The binder covers a patch of a single-strand DNA-binding protein from Nonomuraea where strands and their connecting loops lie beside a helix. The binder is an antibody Fv, made of a heavy-chain and a light-chain variable domain.

Target sequence: MDHNDVQLTGKLSGAPEHREMPSGDTQTAWRLVVRRPQPRPRAVVDTIRCVTYDPDVTAFVEGLASGDRMEVSGAIRCRIYGPPHAKVWRYVVEVASATRAPVPAAEAVVTC

Starting design: VH: EVQLVESGGGLVKPGGSLKLSCAASGFSFKYYGMSWVRQTPEKRLEWVAMIRAITGPKYYPDSVKGRFTISRDNAKNTLYLQMSSLRSEDTAMYYCARRKNGGTYDYWGQGTLVTVSS VL: DIQMTQSPASQSASLGESVTITCLASQTNEDYRAWYQQKPGKSPQLLIYAADNLADGVPSRFSGSGSGTKFSFKISSLQAEDFVSYYCQQQEDTPATFGGGTKLEIK

Predicted structure:
């Protein structure tokens, strides 16, 4: 059996958006900003597109504000668009579960 | 826990009207598609209306199209079915059902009985 | 609309036996298949979704299978509480269609 398992921790960027699918399901999409381990102050981030079709995950993400941290588990998906000579490859993480992530210790050290 | 509680059923004469309600609790109602499914006296299950999540489109089978209207009030966590021009074949137990992704119904209310009789 | 033919309409069996209930769809739609149990005086309860996935809390003696226009539901090692009614369901976008039901009776 092929394996496809993605786990990410990051910050919600912007508001989630909803789209009605022909299947009758609702797709919810958002951006997850994942920081690479880089020396400060030149942080490098990856902005990862996330989608879900699970109403419980949708409700969870809708309960977050931009900048709130979350952990997602799911699978990476690829869709190919366009004519054969000009294909565009689009990747998203299809999220099956999501929870609030704790603030990293480094970000929590502000005592004065 | 998830709860769906139907109300508004009763006895009505042919040609009459009735409005059913379904009070939802224990889940984020706004983000779920919802349906009305009826069970006839012969124990047949028939889908009669669906409304997609949020403020999504409404769908009906030909047997009730133009006579029944599904609606939702997301602020009150309530699903509705307005029935008009009722016929004797509309006699059934009416269930409110929560739509799981992939088109199945994972939670059902206990139902409300509608009897259309002279 | 997809027509659904569920068979048998009733079935007698003894405790500990296995039974199979079948639904035939008029068109192929393989991924949107479900099975429901209904106890007397109660609403239907989801047992199987997406053809072969057990709903939460459903015992492993229940199983679903099938492809194309035929899909099946099996109960292994029948328990006393299993002698109730069962319905298949199929849905593409819309509408949803249900089988006519099977009443399982103790012999």
């Amino acid at each position: 059996m092929d394996h496809n398992d993605v786990q990410l921790t990051g910050k919600l960027s912007g508001a989630p958006e909803h789209r009605e699918m022909p299947s009758g399901d609702t797709q919810t999409a958002w951006r997850l900003v994942v920081r690479r381990p880089q020396p400060r102050p030149r942080a490098v981030v990856d902005t990862i597109r996330c989608v879900t079709y699970d109403p419980d995950v949708t409700a969870f993400v809708e309960g977050l504000a931009s900048g709130d941290r979350m952990e997602v588990s799911g699978a990476i998906r690829c869709r190919i668009y366009g004519p054969p000579h000009a294909k565009v490859w689009r990747y998203v993480v299809e999220v099956a579960s999501a929870t609030r992530a704790p603030v990293p210790a480094a970000e929590a050290v502000v005592t004065c | 826990e998830v709860q769906l509680v139907e109300s508004g059923g009763g006895l009505v004469k042919p040609g009459g009207s009735l409005k059913l309600s379904c009070a939802a609790s224990g889940f984020s109602f706004k983000y779920y598609g919802m349906s009305w499914v009826r069970q006839t006296p012969e124990k047949r299950l028939e889908w009669v209306a669906m409304i997609r999540a949020i403020t999504g489109p409404k769908y009906y089978p030909d047997s009730v199209k133009g006579r029944f209207t599904i609606s939702r009030d997301n602020a009150k966590n309530t699903l509705y079915l307005q029935m008009s021009s009722l016929r004797s074949e509309d006699t059934a137990m009416y269930y409110c059902a929560r739509r799981k992704n992939g088109g199945t119904y994972d939670y059902w209310g206990q139902g409300t009985l509608v009897t259309v009789s002279s | 609309d997809i027509q659904m033919t569920q068979s048998p309409a009733s079935q007698s069996a003894s405790l500990g036996e296995s039974v199979t209930i079948t639904c035939l769809a008029s068109q192929t739609n393989e991924d949107y298949r479900a099975w429901y149990q209904q106890k007397p005086g109660k609403s239907p309860q989801l047992l199987i979704y997406a053809a072969d996935n057990l709903a939460d809390g459903v015992p492993s003696r229940f199983s679903g299978s099938g492809s194309g226009t035929k899909f099946s539901f099996k109960i292994s090692s029948l328990q006393a509480e299993d002698f109730v009614s069962y319905y298949c369901q199929q849905q593409e976008d819309t509408p949803a269609t249900f089988g006519g039901g099977t009443k399982l009776e103790i012999k």

All structures and binding outcomes here are computed, and none has been measured. Residues are numbered sequentially along each chain, without an antibody numbering scheme.

At the start, heavy-chain Tyr31 and Tyr32 rest on the target's helix, while heavy-chain Arg52 and Arg99 pair with target Glu20 and Asp25. Each new design is made from, and compared with, the best so far, called the reference.

Q: Is heavy-chain Tyr32→Met / light-chain Asp93→Met predicted to improve on the starting design?

A: No, it is a large step backward. Heavy-chain Tyr32 lies against target Pro55 and hydrogen-bonds to Asp56, while light-chain Asp93 only grazes target Pro22 and Ser23. The edited binder cannot be placed reliably, so its contacts are unknown. Losing tyrosine's ring and hydroxyl is a plausible cause, though both edits came together.

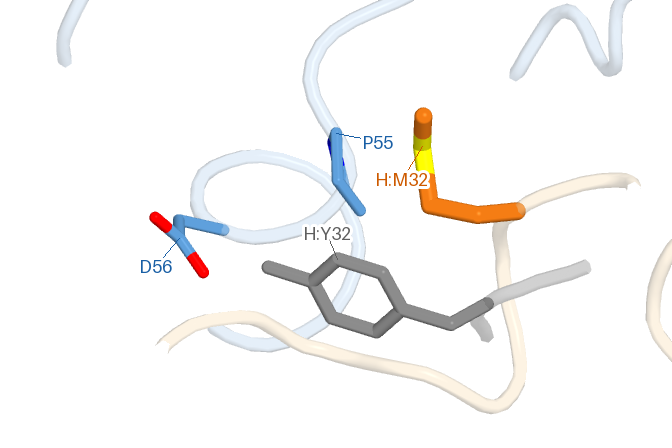
Heavy-chain Tyr32→Met beside target Pro55 and Asp56, with the old side chain gray, the new one orange and target residues blue. These views use one predicted model apiece and draw its polar contacts as dashes; the discussion ignores those that don't recur across predictions.

Q: Does heavy-chain Tyr32→Leu / Ala53→Thr weaken or strengthen the predicted grip?

A: It weakens it greatly, and no trustworthy pose emerges. Leucine cannot donate a hydrogen bond to target Asp56, and threonine adds bulk where alanine just brushes target Glu20 and Thr26. Either could contribute.

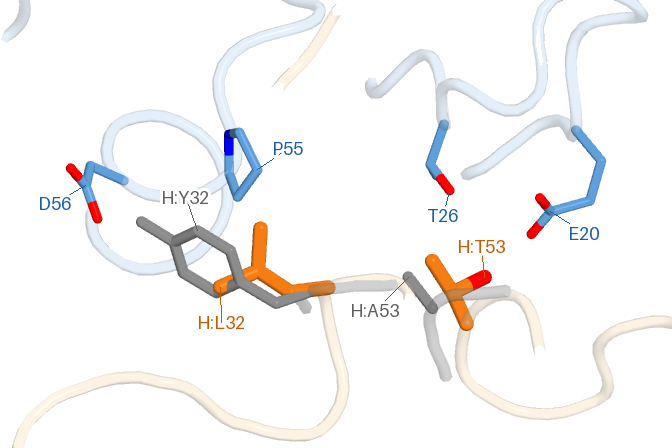
Heavy-chain Tyr32→Leu / Ala53→Thr, overlaid on the reference pose, with target Glu20, Thr26, Pro55 and Asp56.

Q: Is heavy-chain Tyr31→Phe / Tyr32→Ile / Asn101→Ser deleterious to modelled binding?

A: Yes, it is deleterious. In the reference, heavy-chain Tyr31 covers target Thr58, Ala59 and Glu62, and heavy-chain Asn101 meets target Tyr53. The edits remove both tyrosine hydroxyls and shorten the asparagine, but with the new pose uncertain, the loss cannot be divided among them.

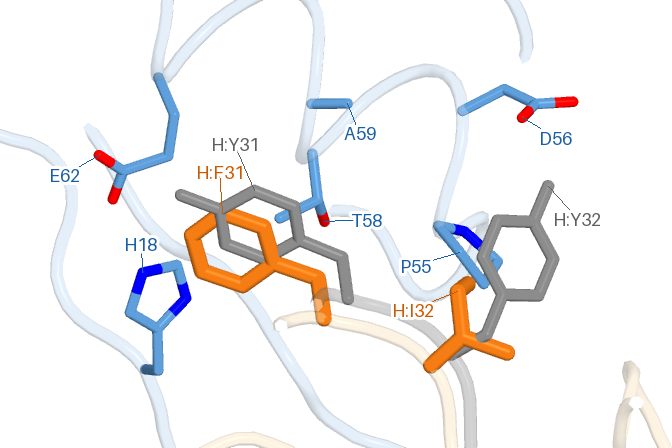
Heavy-chain Tyr31→Phe / Tyr32→Ile, overlaid on the reference pose, with target Pro55, Asp56, Thr58, Ala59 and Glu62.

Q: Is heavy-chain Arg52→Leu / Arg99→Val / light-chain Asp93→Gly expected to beat the reference?

A: No, it is a step backward, with no dependable pose. Besides their salt bridges, the two arginines hydrogen-bond to the target backbone, the first at Met21 and the second at Ser23 and Gly24. Leucine and valine side chains can supply neither kind of bond.

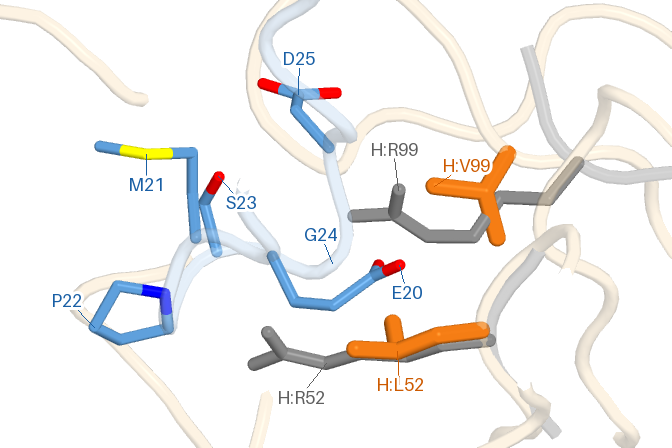
Heavy-chain Arg52→Leu / Arg99→Val beside the target stretch from Glu20 to Asp25.

Q: Does heavy-chain Met50→Leu / Arg99→His loosen or tighten the computed hold?

A: It loosens it, leaving the binder's placement unresolved. The methionine hardly reaches target Gly24, so suspicion falls on the lost arginine. Histidine is shorter and mostly uncharged, probably a poor partner for target Asp25.

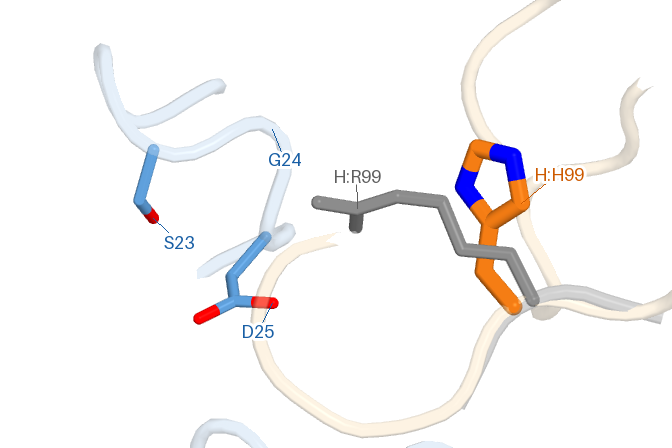
Heavy-chain Arg99→His with target Ser23, Gly24 and Asp25.

Q: Does heavy-chain Arg52→Leu / light-chain Asp93→Gly harm predicted binding?

A: No, it is about neutral, and the reference stays. Leucine gives up the salt bridge and backbone hydrogen bond but still sits against target Glu20 and Gly24, while the glycine makes no lasting contact. These same edits fare worse when joined by heavy-chain Arg99→Val, which points to Arg99 as the more important arginine.

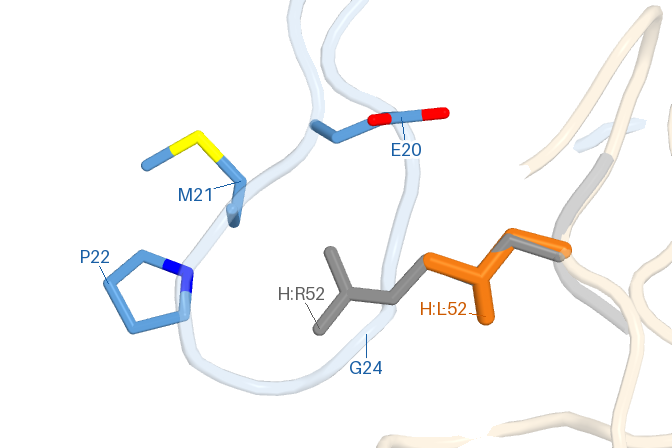
Heavy-chain Arg52→Leu with target Glu20, Met21, Pro22 and Gly24.

Q: Is heavy-chain Gly102→Lys predicted to be an improvement?

A: Yes, and this design becomes the reference. The position keeps its backbone hydrogen bond to target Asp25, and the gains appear elsewhere. Heavy-chain Lys100 now forms a salt bridge with target Asp54 and touches Pro55, and heavy-chain Arg52 bonds to the backbone of target Asp25. Replacing flexible glycine may steady the loop, and positive charge may suit these acidic neighbours.

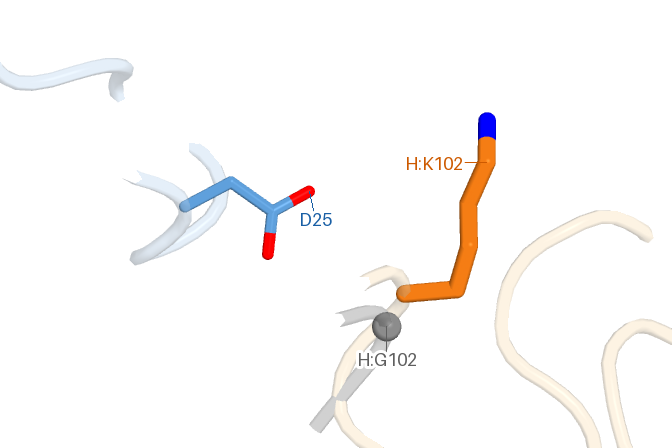
Heavy-chain Gly102→Lys beside target Asp25.

Q: Does heavy-chain Ser28→Pro / Asn101→Arg weaken or strengthen the modelled grip?

A: It strengthens it, and both edits carry forward. Proline settles against target Ala59, which serine only skimmed. Arginine keeps the contact with target Tyr53 and has the length and charge to pair with Glu94. Heavy-chain Tyr32 also closes on target Asp56, although the recent contacts of heavy-chain Arg52 with Asp25 and Lys100 with Pro55 lapse. Either edit could account for the gain.

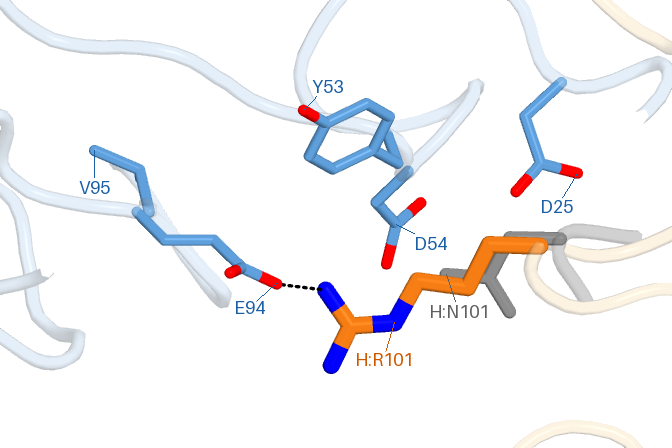
Heavy-chain Asn101→Arg among target Asp25, Tyr53, Asp54 and Glu94.

Q: Is heavy-chain Tyr32→Leu, on its own, deleterious to predicted binding?

A: Yes, severely, and no reliable pose remains. This time the loss belongs to a single edit. A branched hydrophobic side chain apparently cannot replace a tyrosine that both lies across target Pro55 and Asp56 and hydrogen-bonds to the latter.

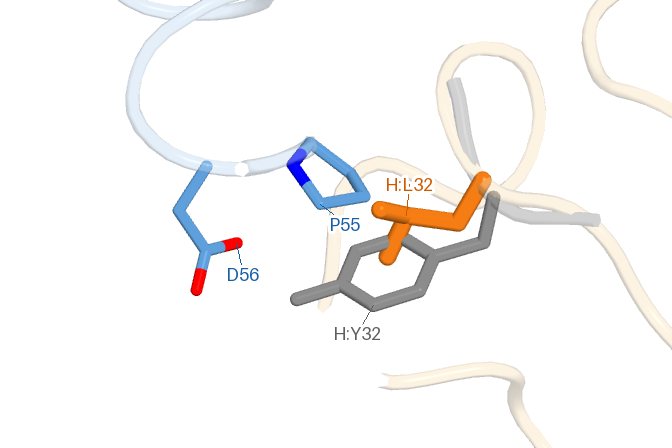
Heavy-chain Tyr32→Leu, overlaid on the reference pose, with target Pro55 and Asp56.

Q: Is light-chain Glu30→Asp expected to improve on the reference?

A: No, the two are roughly equal, and the edit is dropped. Neither acid holds a steady contact with the target. Heavy-chain Pro57 loses touch with target Glu20 at no evident cost.

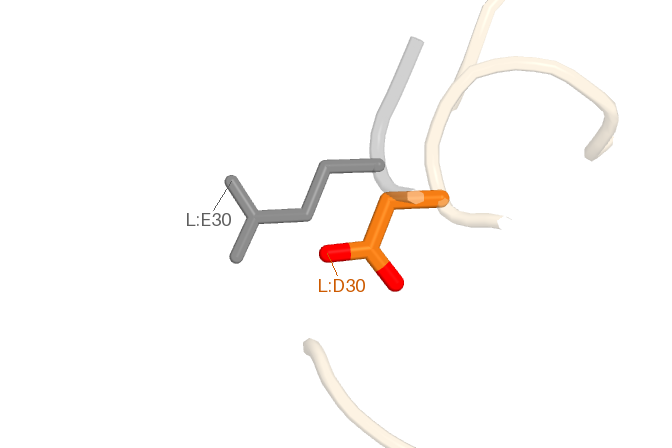
Light-chain Glu30→Asp, with no target residue near enough to draw.

Q: Does heavy-chain Tyr32→Phe loosen or tighten the predicted hold?

A: It loosens it. The ring still lies on target Pro55 and Asp56, but the hydrogen bond disappears with the hydroxyl. Elsewhere, heavy-chain Arg101 gains contact with target Asp54, and heavy-chain Pro57 leaves target Glu20. The loss is smaller than with leucine, suggesting that ring and hydroxyl each contribute.

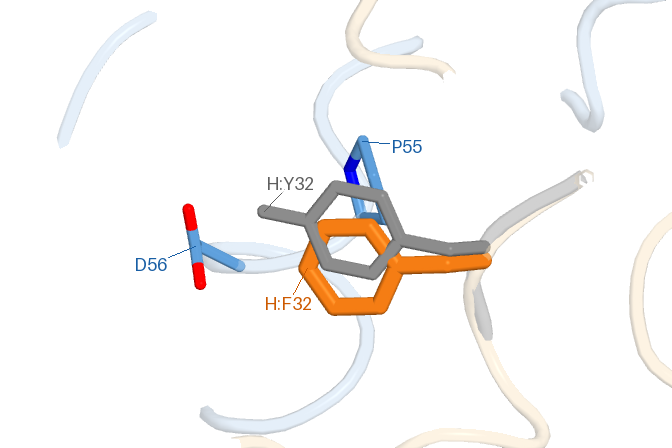
Heavy-chain Tyr32→Phe beside target Pro55 and Asp56.

Q: Is heavy-chain Arg52→Leu / Ile54→Leu deleterious to computed binding?

A: No, it is advantageous, and both edits join the reference. Heavy-chain Leu52 keeps only the contact with target Gly24, giving up Glu20 and Met21. Heavy-chain Leu54 meets target His18 as isoleucine did, and heavy-chain Pro57 loses target Glu20. These contacts do not explain the gain.

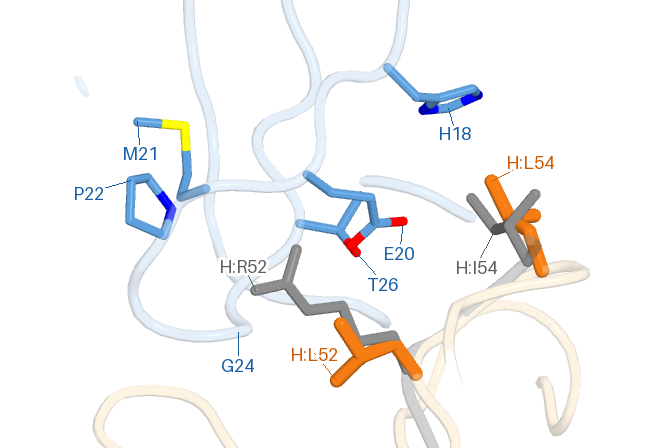
Heavy-chain Arg52→Leu / Ile54→Leu with target His18, Glu20, Met21 and Gly24.

Q: Is heavy-chain Pro57→Thr / light-chain Thr94→Ser predicted to beat the reference?

A: Yes, it is an improvement, and both edits are kept. Neither position steadily touches the target before or after. However, heavy-chain Leu54 now rests on target Arg19 and Glu20 and hydrogen-bonds to Glu20 through its own backbone, while heavy-chain Arg101 loses its bridge to target Glu94. Removing a rigid proline may let the loop settle along the strand, though that edit is not tested alone.

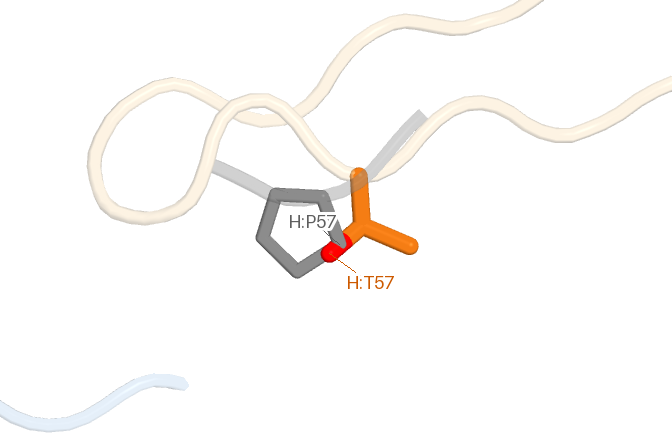
Heavy-chain Pro57→Thr, with no target residue close enough to show.

Q: Does heavy-chain Lys100→Arg / Lys102→Tyr / Thr104→Ser weaken or strengthen the modelled grip?

A: It strengthens it, making this design the reference. Heavy-chain Arg100 bridges target Asp54 and Asp56 as lysine did, and heavy-chain Arg101 trades a salt bridge with target Asp54 for one with Glu94. The tyrosine only grazes target Asp25, without the earlier backbone bond, and the serine stays clear of the target. Arginine's broad charged tip may span the two aspartates better, but no single edit can claim the credit.

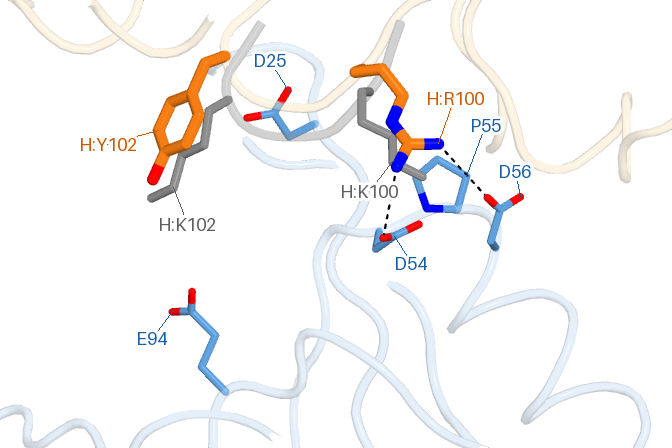
Heavy-chain Lys100→Arg / Lys102→Tyr with target Asp25, Asp54, Asp56 and Glu94.

Q: Does heavy-chain Arg101→Phe / light-chain Tyr32→His harm predicted binding?

A: Yes, it is deleterious. Phenylalanine loses target Tyr53 and the Glu94 salt bridge, merely brushing Asp54. On the light chain, histidine keeps tyrosine's hydrogen bond to target Asp25 but loses its hold on Ser23. Heavy-chain Arg99 also stops resting on target Gly24, and a new hydrogen bond from heavy-chain Tyr102 to target Glu94 apparently cannot compensate.

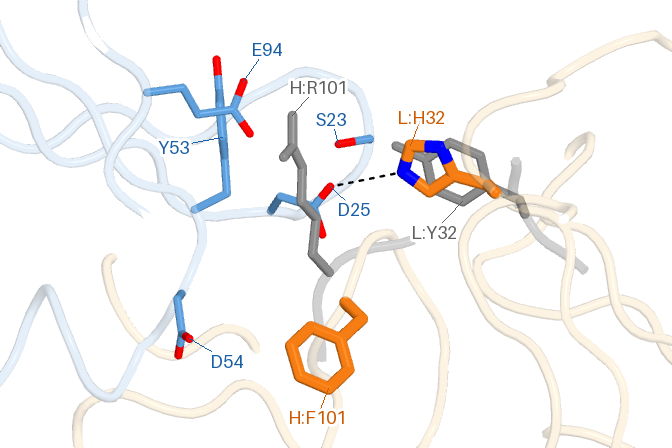
Heavy-chain Arg101→Phe / light-chain Tyr32→His with target Ser23, Asp25, Tyr53, Asp54 and Glu94.

Q: Is heavy-chain Tyr31→Trp / Leu52→Lys expected to be an improvement?

A: No, it is roughly equal, and the reference stands. Tryptophan covers the same helix residues as tyrosine and also reaches target His18. Lysine lies against target Glu20 and Gly24, as leucine does by now, without forming a salt bridge. Wider contact does not guarantee a better prediction.

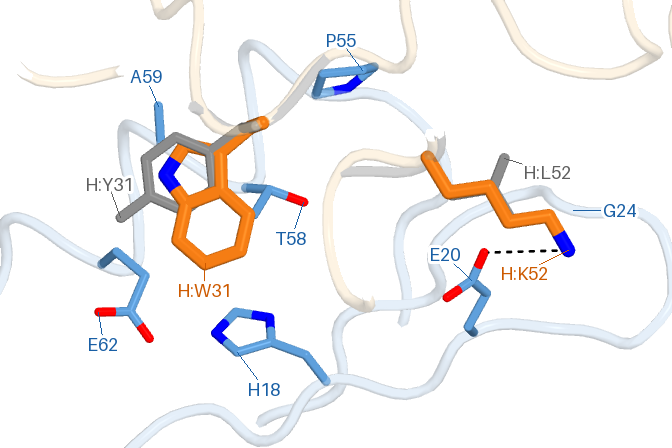
Heavy-chain Tyr31→Trp / Leu52→Lys with target His18, Glu20, Gly24, Pro55, Thr58, Ala59 and Glu62.

Q: Does heavy-chain Thr55→Ser / Arg100→Tyr loosen or tighten the computed hold?

A: It loosens it sharply. Serine keeps threonine's hydrogen bonds to target Glu20 but not its packing. Tyrosine forfeits the salt bridges to target Asp54 and Asp56 and only skims Asp25 and Asp54. Heavy-chain Leu54 also loses its packing against target Arg19 and Glu20, and heavy-chain Arg99 its bond to target Gly24. The missing charge is a likely cause, though serine may share the blame.

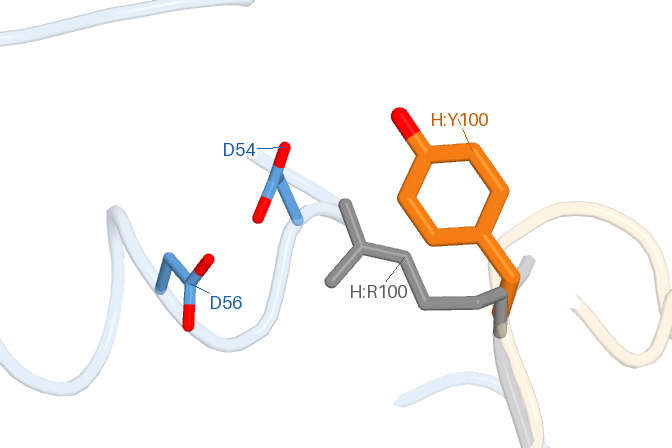
Heavy-chain Arg100→Tyr beside target Asp54 and Asp56.

Q: Is heavy-chain Tyr31→Lys / Tyr32→Phe deleterious to modelled binding?

A: Yes, strongly, and the binder cannot be placed with confidence. The edits remove the ring covering target Pro55, Thr58, Ala59 and Glu62, along with the hydroxyl that bonds to Asp56. The phenylalanine alone costs less on an earlier reference, so the lysine probably adds to the damage.

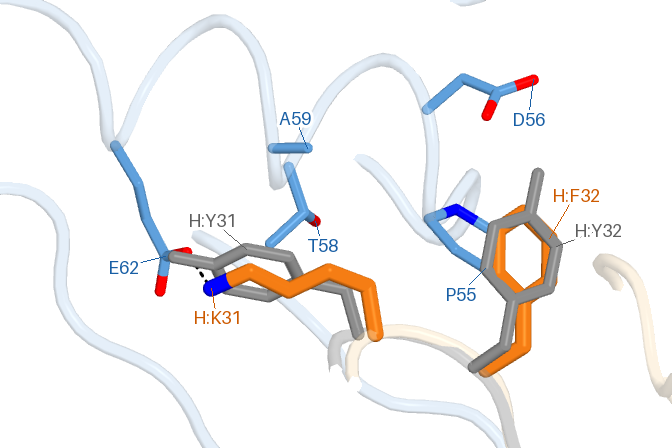
Heavy-chain Tyr31→Lys / Tyr32→Phe with target Pro55, Asp56, Thr58, Ala59 and Glu62.

The best design overall carries heavy-chain Ser28→Pro / Arg52→Leu / Ile54→Leu / Pro57→Thr / Lys100→Arg / Asn101→Arg / Gly102→Tyr / Thr104→Ser and light-chain Thr94→Ser. It is predicted to bind far better than the start, with a confidently modelled interface.

Final design: VH: EVQLVESGGGLVKPGGSLKLSCAASGFPFKYYGMSWVRQTPEKRLEWVAMILALTGTKYYPDSVKGRFTISRDNAKNTLYLQMSSLRSEDTAMYYCARRRRYGSYDYWGQGTLVTVSS VL: DIQMTQSPASQSASLGESVTITCLASQTNEDYRAWYQQKPGKSPQLLIYAADNLADGVPSRFSGSGSGTKFSFKISSLQAEDFVSYYCQQQEDSPATFGGGTKLEIK

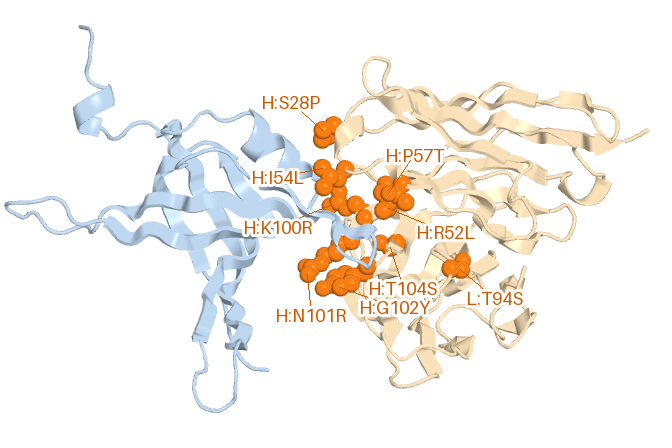
The whole final complex, with the target pale blue, the binder pale orange and side chains that differ from the start as orange spheres.

Against this target, the predictions favor positive charge in the third heavy-chain binding loop: Arg99 for target Asp25 and the nearby backbone, Arg100 for target Asp54 and Asp56, and Arg101 for target Tyr53 and Glu94. On the helix they favor aromatic rings. Heavy-chain Tyr32 appears to need both ring and hydroxyl, heavy-chain position 31 seems to accept tyrosine or tryptophan, and heavy-chain Pro28 adds contact with target Ala59.

Along the target stretch from His18 to Gly24, the favored design uses packing and hydrogen bonds from heavy-chain Leu52, Leu54 and Thr55, and a salt bridge to target Glu20 looks dispensable. Light-chain Tyr32 and Gln91 hydrogen-bond to target Ser23. The predictions argue against replacing heavy-chain Tyr32, even with phenylalanine. On the evidence of combined edits, they also argue against removing the ring at heavy-chain position 31 or the positive charge at positions 99 to 101.